Changing a nanobody against a DNA base-flipping protein

The target, a DNA base-flipping protein: MDTHDSFPQRVWQIVAAIPEGYVTTYGDVARLAGSPRAARQVGGVLKRLPEGSSLPWHRVVNRHGIISLTGPDLQRQRQALLAEGVVVSGDGRIDMQRFRWVY

The starting nanobody, numbered sequentially along its chain: DVQLVESGGGLVQPGGSLRLSCAASGFTINDYHMGWFRQAPGKEREFIGTIRRGSNRHWYAVSEKGRFTISRDNSKNTLYLQMNSLRPEDTAVYYCARLDILPSTGLQIYWGQGTLVTVSS

A model of the two together, with the target as the first chain:
């Protein structure tokens, strides 16, 4: 399989595939992108998304099923997930058995 | 057995439009995530956007101010890229791709042969 696309582009392709109403983890995205130890780099790629991007970055959470962001950013991600029917506690906790993406 | 054949490329003047087609065989296009890429001479292949399997959900990586639109016609097993307001910097070979996401191997990309788009007066 060719490797013409960059790691950020692989991350974008995987995240774009996450269906509405489901979540996955930074570690899963990294593994699917071919770099299983690069979970922090996935976070960096998503944080650097161009202004106006419609990529569903809000569907990516940490390995414990918790939103990693704080303050207003946590609430922004939480609201996006709630709008899709994902149950999210006030402090950003998600039941991964119920909502984890099965690809 | 899996084959992606792009067509519709050619020479077009700046400001013009082109519709690229990608005829798929050996699989049902709606069952897979599909995408468009392009590669200008001397540059890395650039992801344009994707359409999610089994839905009309799509996403565009390249900020083209709404100039490019991906669509799918399941009755013809064909993926389309509508390109409007073309500029010389859009000159590239355009590739259709099937995007497989598998538990064992991760993201695998199956490429078409490409179709050349040249934007020049």

Every structure and binding outcome here is computed rather than measured.

Q: In trial 1, is the nanobody a worse binder after changing tryptophan 59 to lysine and leucine 107 to phenylalanine?

A: Yes, it is predicted to bind worse, so the start remains the running best. There, binder Trp59 rests against target Trp12, Ala16, Ser54 and Leu55. Binder Leu107 fits against the target helix at Arg10, Gln13 and Ile14, and shares a backbone hydrogen bond with target Leu32. The variant has no reliable modelled pose, but lysine may cover the first patch poorly, and phenylalanine may crowd the second.

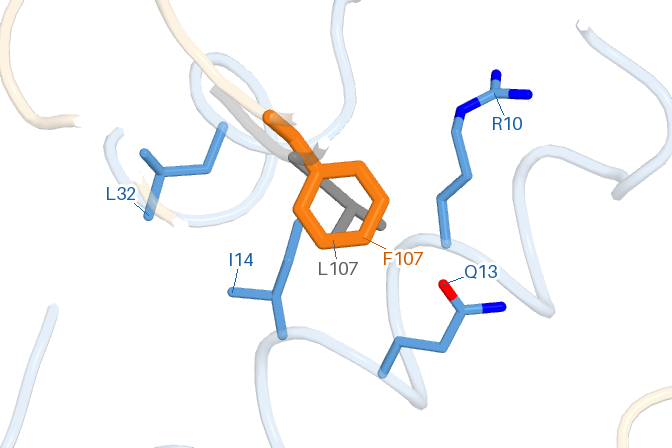
Leucine 107 to phenylalanine, overlaid on the earlier pose, with the old side chain gray, the new one orange, and target Arg10, Gln13, Ile14 and Leu32 blue. Each close-up shows one of several predicted models, with close polar atoms joined by dashes; the text follows the consensus of the predictions, so the two can differ.

Q: Should trial 2, with arginine 57 to histidine, proline 103 to tyrosine and leucine 107 to valine, bind worse than the running best?

A: Yes, it is expected to bind worse. Binder Arg57 originally forms a salt bridge with target Glu20, while binder Pro103 lies against target Tyr103 and makes a backbone hydrogen bond to target Arg31. Losing proline's rigidity or leucine's reach could matter, but the variant's placement is uncertain and no change is isolated.

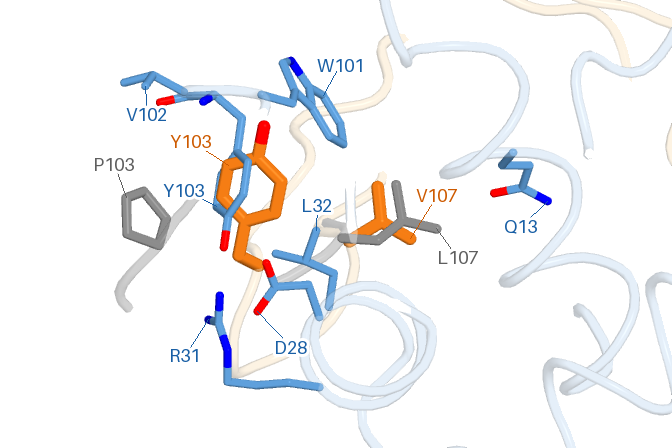
Leucine 107 to valine and proline 103 to tyrosine, overlaid near target Gln13, Arg31, Leu32 and Tyr103.

Q: True or false: with isoleucine 101 to aspartate, leucine 102 to isoleucine and glycine 106 to valine, trial 3 binds less well than the running best?

A: True, its predicted binding is weaker. Binder Ile101 sits among target Leu32, Trp101 and Tyr103, while binder Leu102 and Gly106 only graze that leucine. No dependable pose emerges, though burying aspartate's charge in such a hydrophobic patch is plausibly costly.

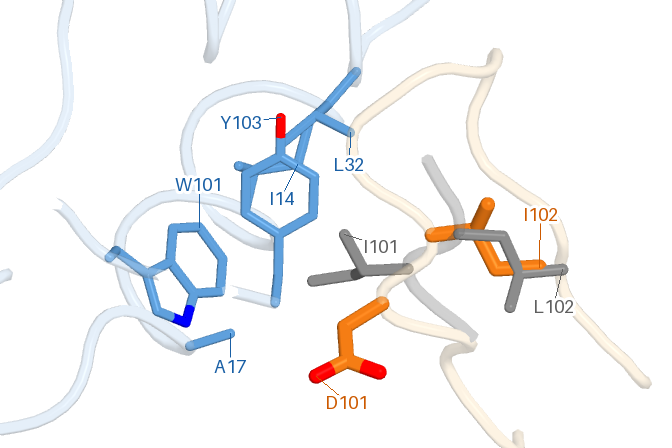
Isoleucine 101 to aspartate and leucine 102 to isoleucine, overlaid near target Leu32, Trp101 and Tyr103.

Q: In trial 4, does arginine 52 to isoleucine hurt binding?

A: No, it is predicted to help greatly, and this becomes the running best. Binder Arg52, in the CDR2 loop, hydrogen-bonds to the backbone of target Ile18 and touches Pro19, but lies near the target's positively charged Arg59. Ile52 only brushes target Ala16 and Ala17, and binder Arg57 loses its salt bridge. Since the gain comes despite lost contacts, one inference is that two binder arginines, at 52 and 57, put too much positive charge here.

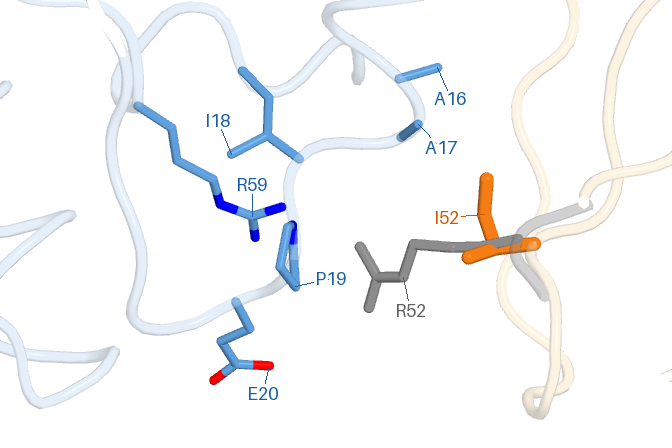
Arginine 52 to isoleucine, beside target Ala17, Ile18, Pro19 and Arg59.

Q: Is trial 5 a worse binder than the running best after arginine 57 to leucine, leucine 107 to isoleucine and isoleucine 109 to valine?

A: Yes, it is modelled as far worse. In the running best, binder Arg57 lies near target Arg59, binder Leu107 has an added backbone hydrogen bond to target Arg10, and binder Ile109 makes only glancing contact. The variant cannot be placed reliably. Isoleucine branches closer to the backbone than leucine does, which may spoil the fit at 107.

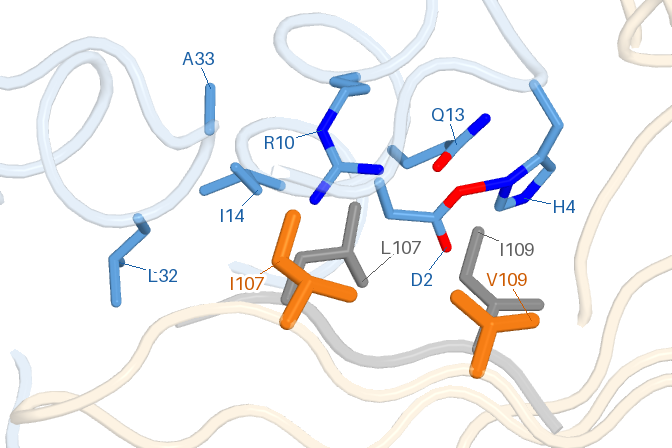
Leucine 107 to isoleucine and isoleucine 109 to valine, overlaid near target Asp5, Arg10, Gln13 and Ile14.

Q: Should trial 6, with arginine 57 to lysine and tryptophan 59 to phenylalanine, bind worse than the running best?

A: Yes, weaker binding is expected. Binder Lys57 gains a salt bridge with target Glu20, and binder Phe59 touches the same four residues as tryptophan. However, phenylalanine has no ring nitrogen, and the running best's hydrogen bond from Trp59 to target Ser54 disappears. That loss and the smaller ring may outweigh the new charge pair.

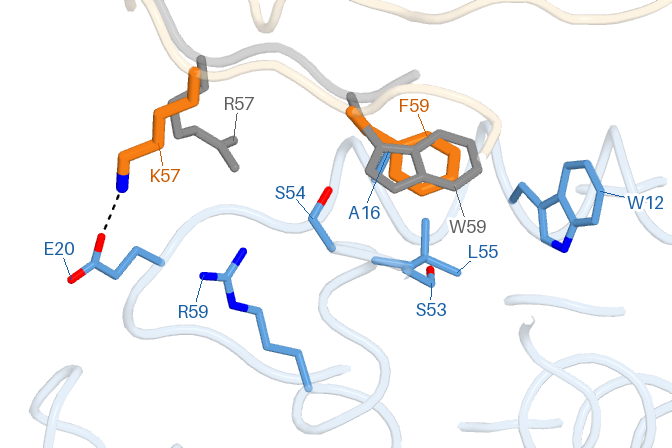
Tryptophan 59 to phenylalanine and arginine 57 to lysine, beside target Trp12, Glu20 and Ser54.

Q: True or false: with histidine 33 to methionine, isoleucine 101 to phenylalanine and proline 103 to tryptophan, trial 7 binds less well than the running best?

A: True, it is predicted to bind far less well. Binder His33 rests on target Ala17, and binder Ile101 and Pro103 both meet target Tyr103. Two larger aromatic groups may overfill that area, although there is no trustworthy pose to confirm it.

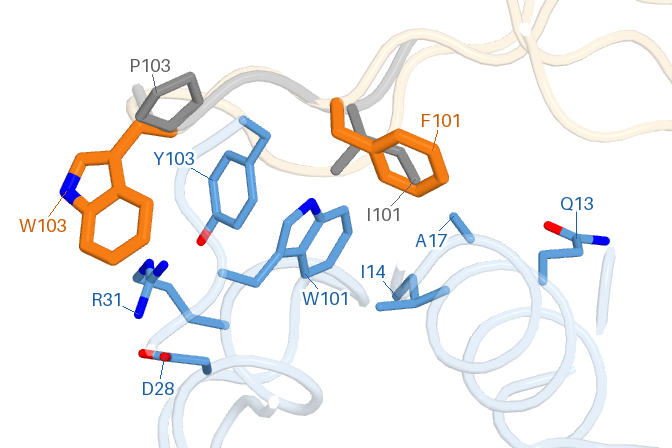
Isoleucine 101 to phenylalanine and proline 103 to tryptophan, beside target Arg31, Trp101 and Tyr103.

Q: In trial 8, do glycine 106 to glutamate and leucine 107 to arginine hurt binding?

A: Yes, they hurt predicted binding badly. Both original residues adjoin target Leu32, and the new contacts are uncertain. The changes would bring charges to a partly hydrophobic surface, where target Arg10 might also repel binder Arg107.

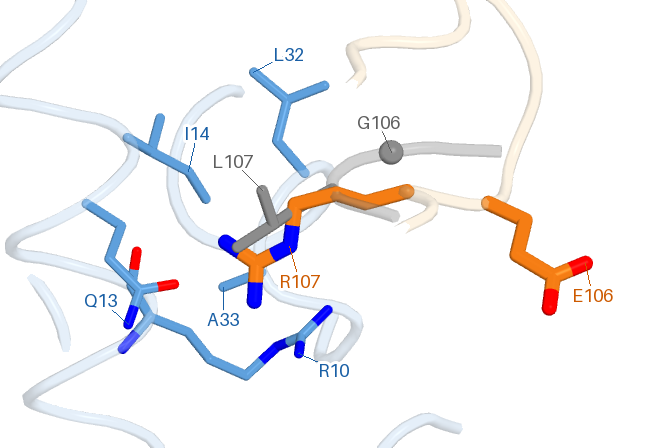
Leucine 107 to arginine and glycine 106 to glutamate, overlaid near target Arg10, Ile14 and Leu32.

Q: Is trial 9 a worse binder than the running best after glycine 106 to asparagine, leucine 107 to threonine and isoleucine 109 to leucine?

A: Yes, its computed binding is far worse, with no settled pose. Of the three original residues, only Leu107 makes substantial contact. Short, polar threonine probably covers target Ile14 less well, though the other changes may contribute.

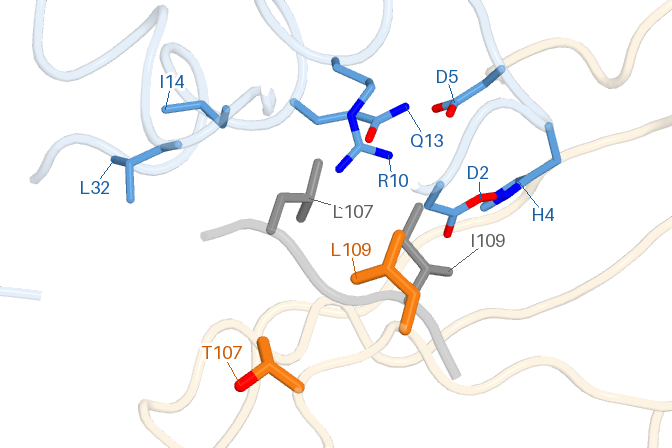
Leucine 107 to threonine and isoleucine 109 to leucine, overlaid near target Asp5, Arg10, Gln13 and Ile14.

Q: Should trial 10, with isoleucine 52 to leucine and glycine 106 to leucine, bind worse than the running best?

A: Yes, it is expected to bind far worse. Both original residues hardly reach the target, and the variant's placement is unclear, so contacts do not explain this. The binder's CDR3 loop may need glycine's small size or backbone freedom at 106.

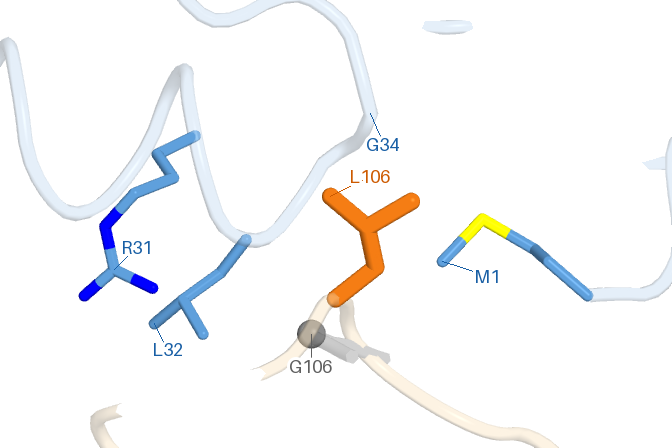
Glycine 106 to leucine, beside target Arg31, Leu32 and Gly34.

Q: True or false: with tryptophan 59 to methionine and leucine 107 to tyrosine, trial 11 binds less well than the running best?

A: True, predicted binding falls sharply, leaving no reliable pose. Methionine lacks the broad ring that meets target Trp12 and the donor that bonds to target Ser54. Tyrosine may be too bulky for leucine's place against the target helix.

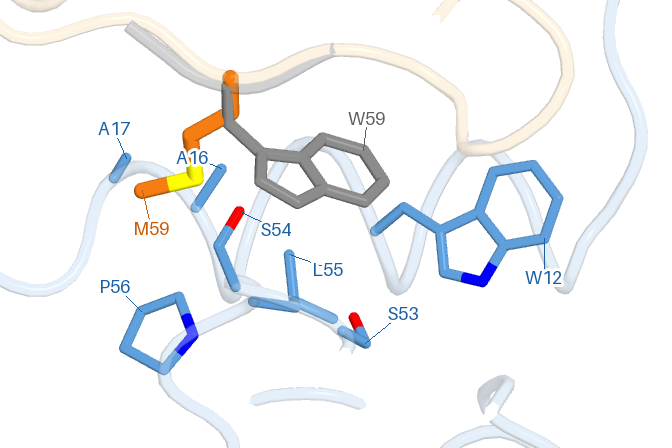
Tryptophan 59 to methionine, overlaid near target Trp12, Ala16, Ser54 and Leu55.

Q: In trial 12, do isoleucine 52 to arginine, arginine 57 to histidine and isoleucine 109 to leucine hurt binding?

A: No, they are predicted to help, and all three enter the running best. Binder Arg52 lies against target Ala17 and Pro19, again near Arg59, while binder His57 makes no lasting contact. Binder Leu109 skims target Asp2, Asp5 and Gln13, and binder Leu107 loses its hydrogen bond to target Arg10. Arginine may be acceptable at 52 once 57 is mostly neutral, but this trial cannot separate the changes.

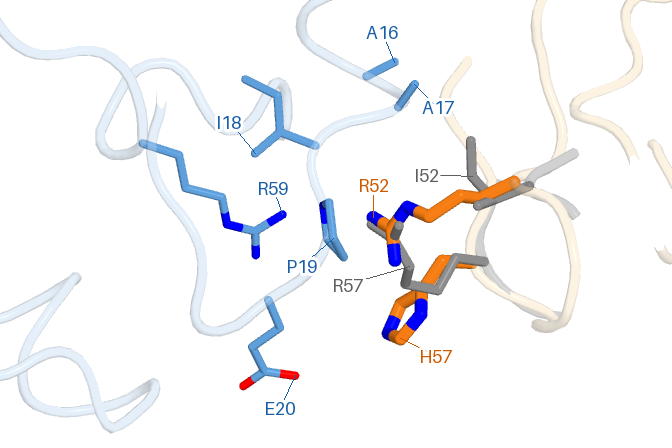
Isoleucine 52 to arginine and arginine 57 to histidine, beside target Ala17, Pro19 and Arg59.

Q: Is trial 13 a worse binder than the running best after arginine 52 to leucine and leucine 109 to threonine?

A: Yes, it is modelled as worse. Binder Leu52 keeps contact with target Ala17 but loses Pro19, and binder Thr109 remains peripheral. Elsewhere, binder Trp59 loses its hydrogen bond to target Ser54, binder Ala61 leaves target Trp12, and binder Val62 reaches target Pro50 and Ser53. This suggests a shifted fit that costs more than removing the like charge gains.

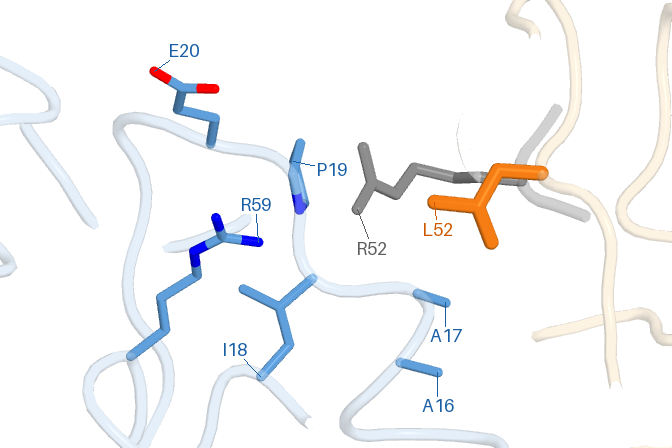
Arginine 52 to leucine, beside target Ala17, Pro19 and Arg59.

Q: Should trial 14, with arginine 52 to isoleucine and histidine 57 to arginine, bind worse than the running best?

A: No, it is expected to bind better, and it becomes the running best. Binder Ile52 rests on target Ala17. Binder Arg57, although near target Arg59, hydrogen-bonds to the target backbone at Ala16 and Ile18, and binder Leu107 regains its bond to target Arg10. This design differs from trial 4 only by Leu109, so the rankings favor leucine over isoleucine there, although its sparse contacts do not show why.

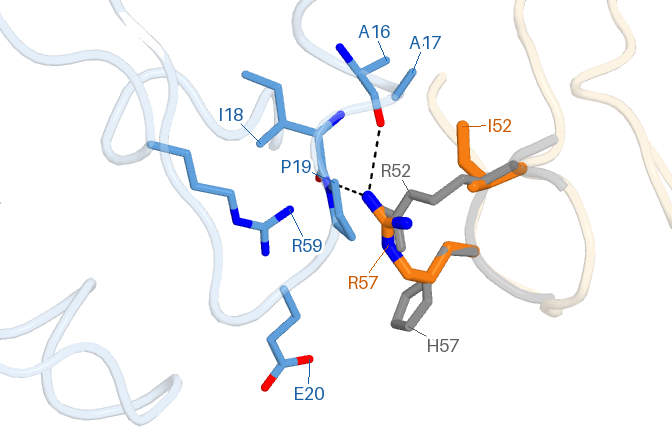
Arginine 52 to isoleucine and histidine 57 to arginine, beside target Ala16, Ala17, Ile18 and Arg59.

Q: True or false: with tryptophan 59 to valine and proline 103 to asparagine, trial 15 binds less well than the running best?

A: True, computed binding is much weaker, and the pose is unresolved. Valine is probably too small to span target Trp12 and Leu55, while asparagine may loosen the loop that meets target Arg31 and Tyr103.

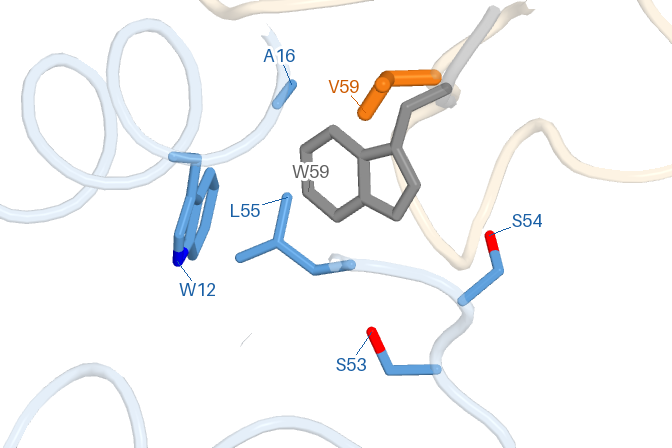
Tryptophan 59 to valine, overlaid near target Trp12, Ala16, Ser54 and Leu55.

Q: In trial 16, do tryptophan 59 to leucine, leucine 107 to tyrosine and leucine 109 to glutamine hurt binding?

A: Yes, the predicted loss is large. Binder Leu109 only grazes target Gln13, whereas binder Trp59 and Leu107 both combine close packing with hydrogen bonds. Shrinking one and enlarging the other is the likelier cause, though the new contacts are unknown.

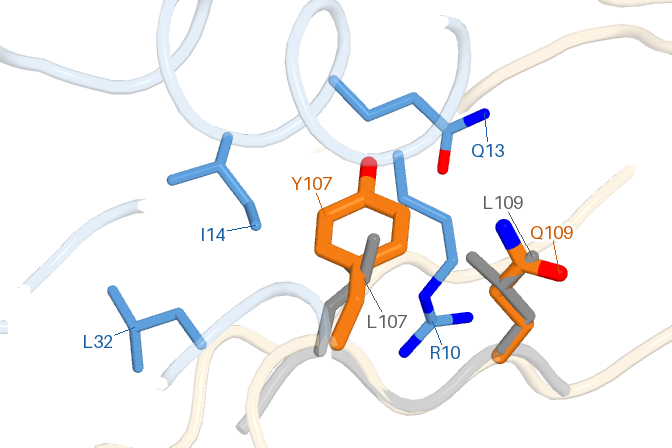
Leucine 107 to tyrosine and leucine 109 to glutamine, overlaid near target Arg10, Gln13, Ile14 and Leu32.

Q: Is trial 17 a worse binder than the running best after isoleucine 101 to tryptophan and glycine 106 to methionine?

A: Yes, it is predicted to bind far worse and cannot be placed with confidence. Both changes add bulk where the original residues meet target Leu32, suggesting that hydrophobic side chains must also be the appropriate size.

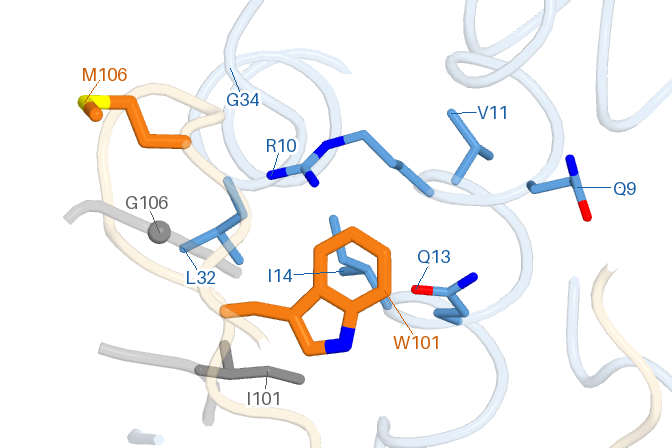
Isoleucine 101 to tryptophan and glycine 106 to methionine, overlaid near target Ile14, Leu32 and Gly34.

Q: Should trial 18, with isoleucine 101 to valine and glycine 106 to aspartate, bind worse than the running best?

A: Yes, far weaker binding is expected, with no dependable pose. Valine removes a carbon from the contact with target Leu32, Trp101 and Tyr103, while aspartate adds size and charge where glycine has no side chain. Either could be responsible.

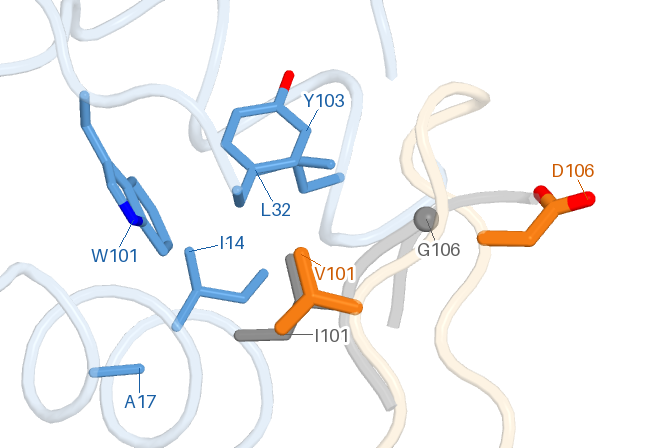
Isoleucine 101 to valine and glycine 106 to aspartate, overlaid near target Leu32, Trp101 and Tyr103.

The best design overall comes from trial 14. It carries arginine 52 to isoleucine and isoleucine 109 to leucine, has a confidently modelled interface, and is predicted to bind far better than the start.

Its sequence: DVQLVESGGGLVQPGGSLRLSCAASGFTINDYHMGWFRQAPGKEREFIGTIIRGSNRHWYAVSEKGRFTISRDNSKNTLYLQMNSLRPEDTAVYYCARLDILPSTGLQLYWGQGTLVTVSS

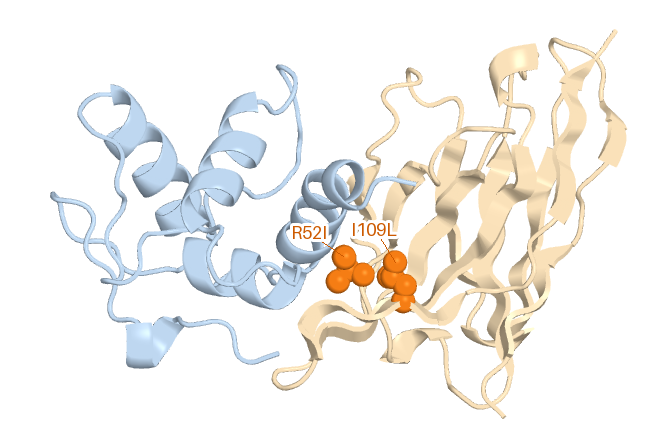
The final complex, with the target pale blue, the binder pale orange, and the changed side chains Ile52 and Leu109 as orange spheres.

The predictions favor a binder with closely fitting hydrophobic side chains around the target helix from Gln9 to Ala17. In CDR2, that means the broad ring and hydrogen-bond donor of Trp59, with neutral Ile52 beside an Arg57 that reaches the target backbone. In CDR3, it means medium-sized Ile101 and Leu107, rigid Pro103, tiny Gly106 and leucine at 109. Binder His33, Phe37, Arg45, Phe47, Ala61 and Leu99 supply further contacts along the same helix.

The predictions disfavor arginines at both binder positions 52 and 57, smaller residues at 59, and added bulk or charge at 101, 103, 106 and 107. Even variants with conservative replacements at 101 or 107 rank lower. Most of these changes come in combinations, so the overall pattern is firmer than the blame on any single residue.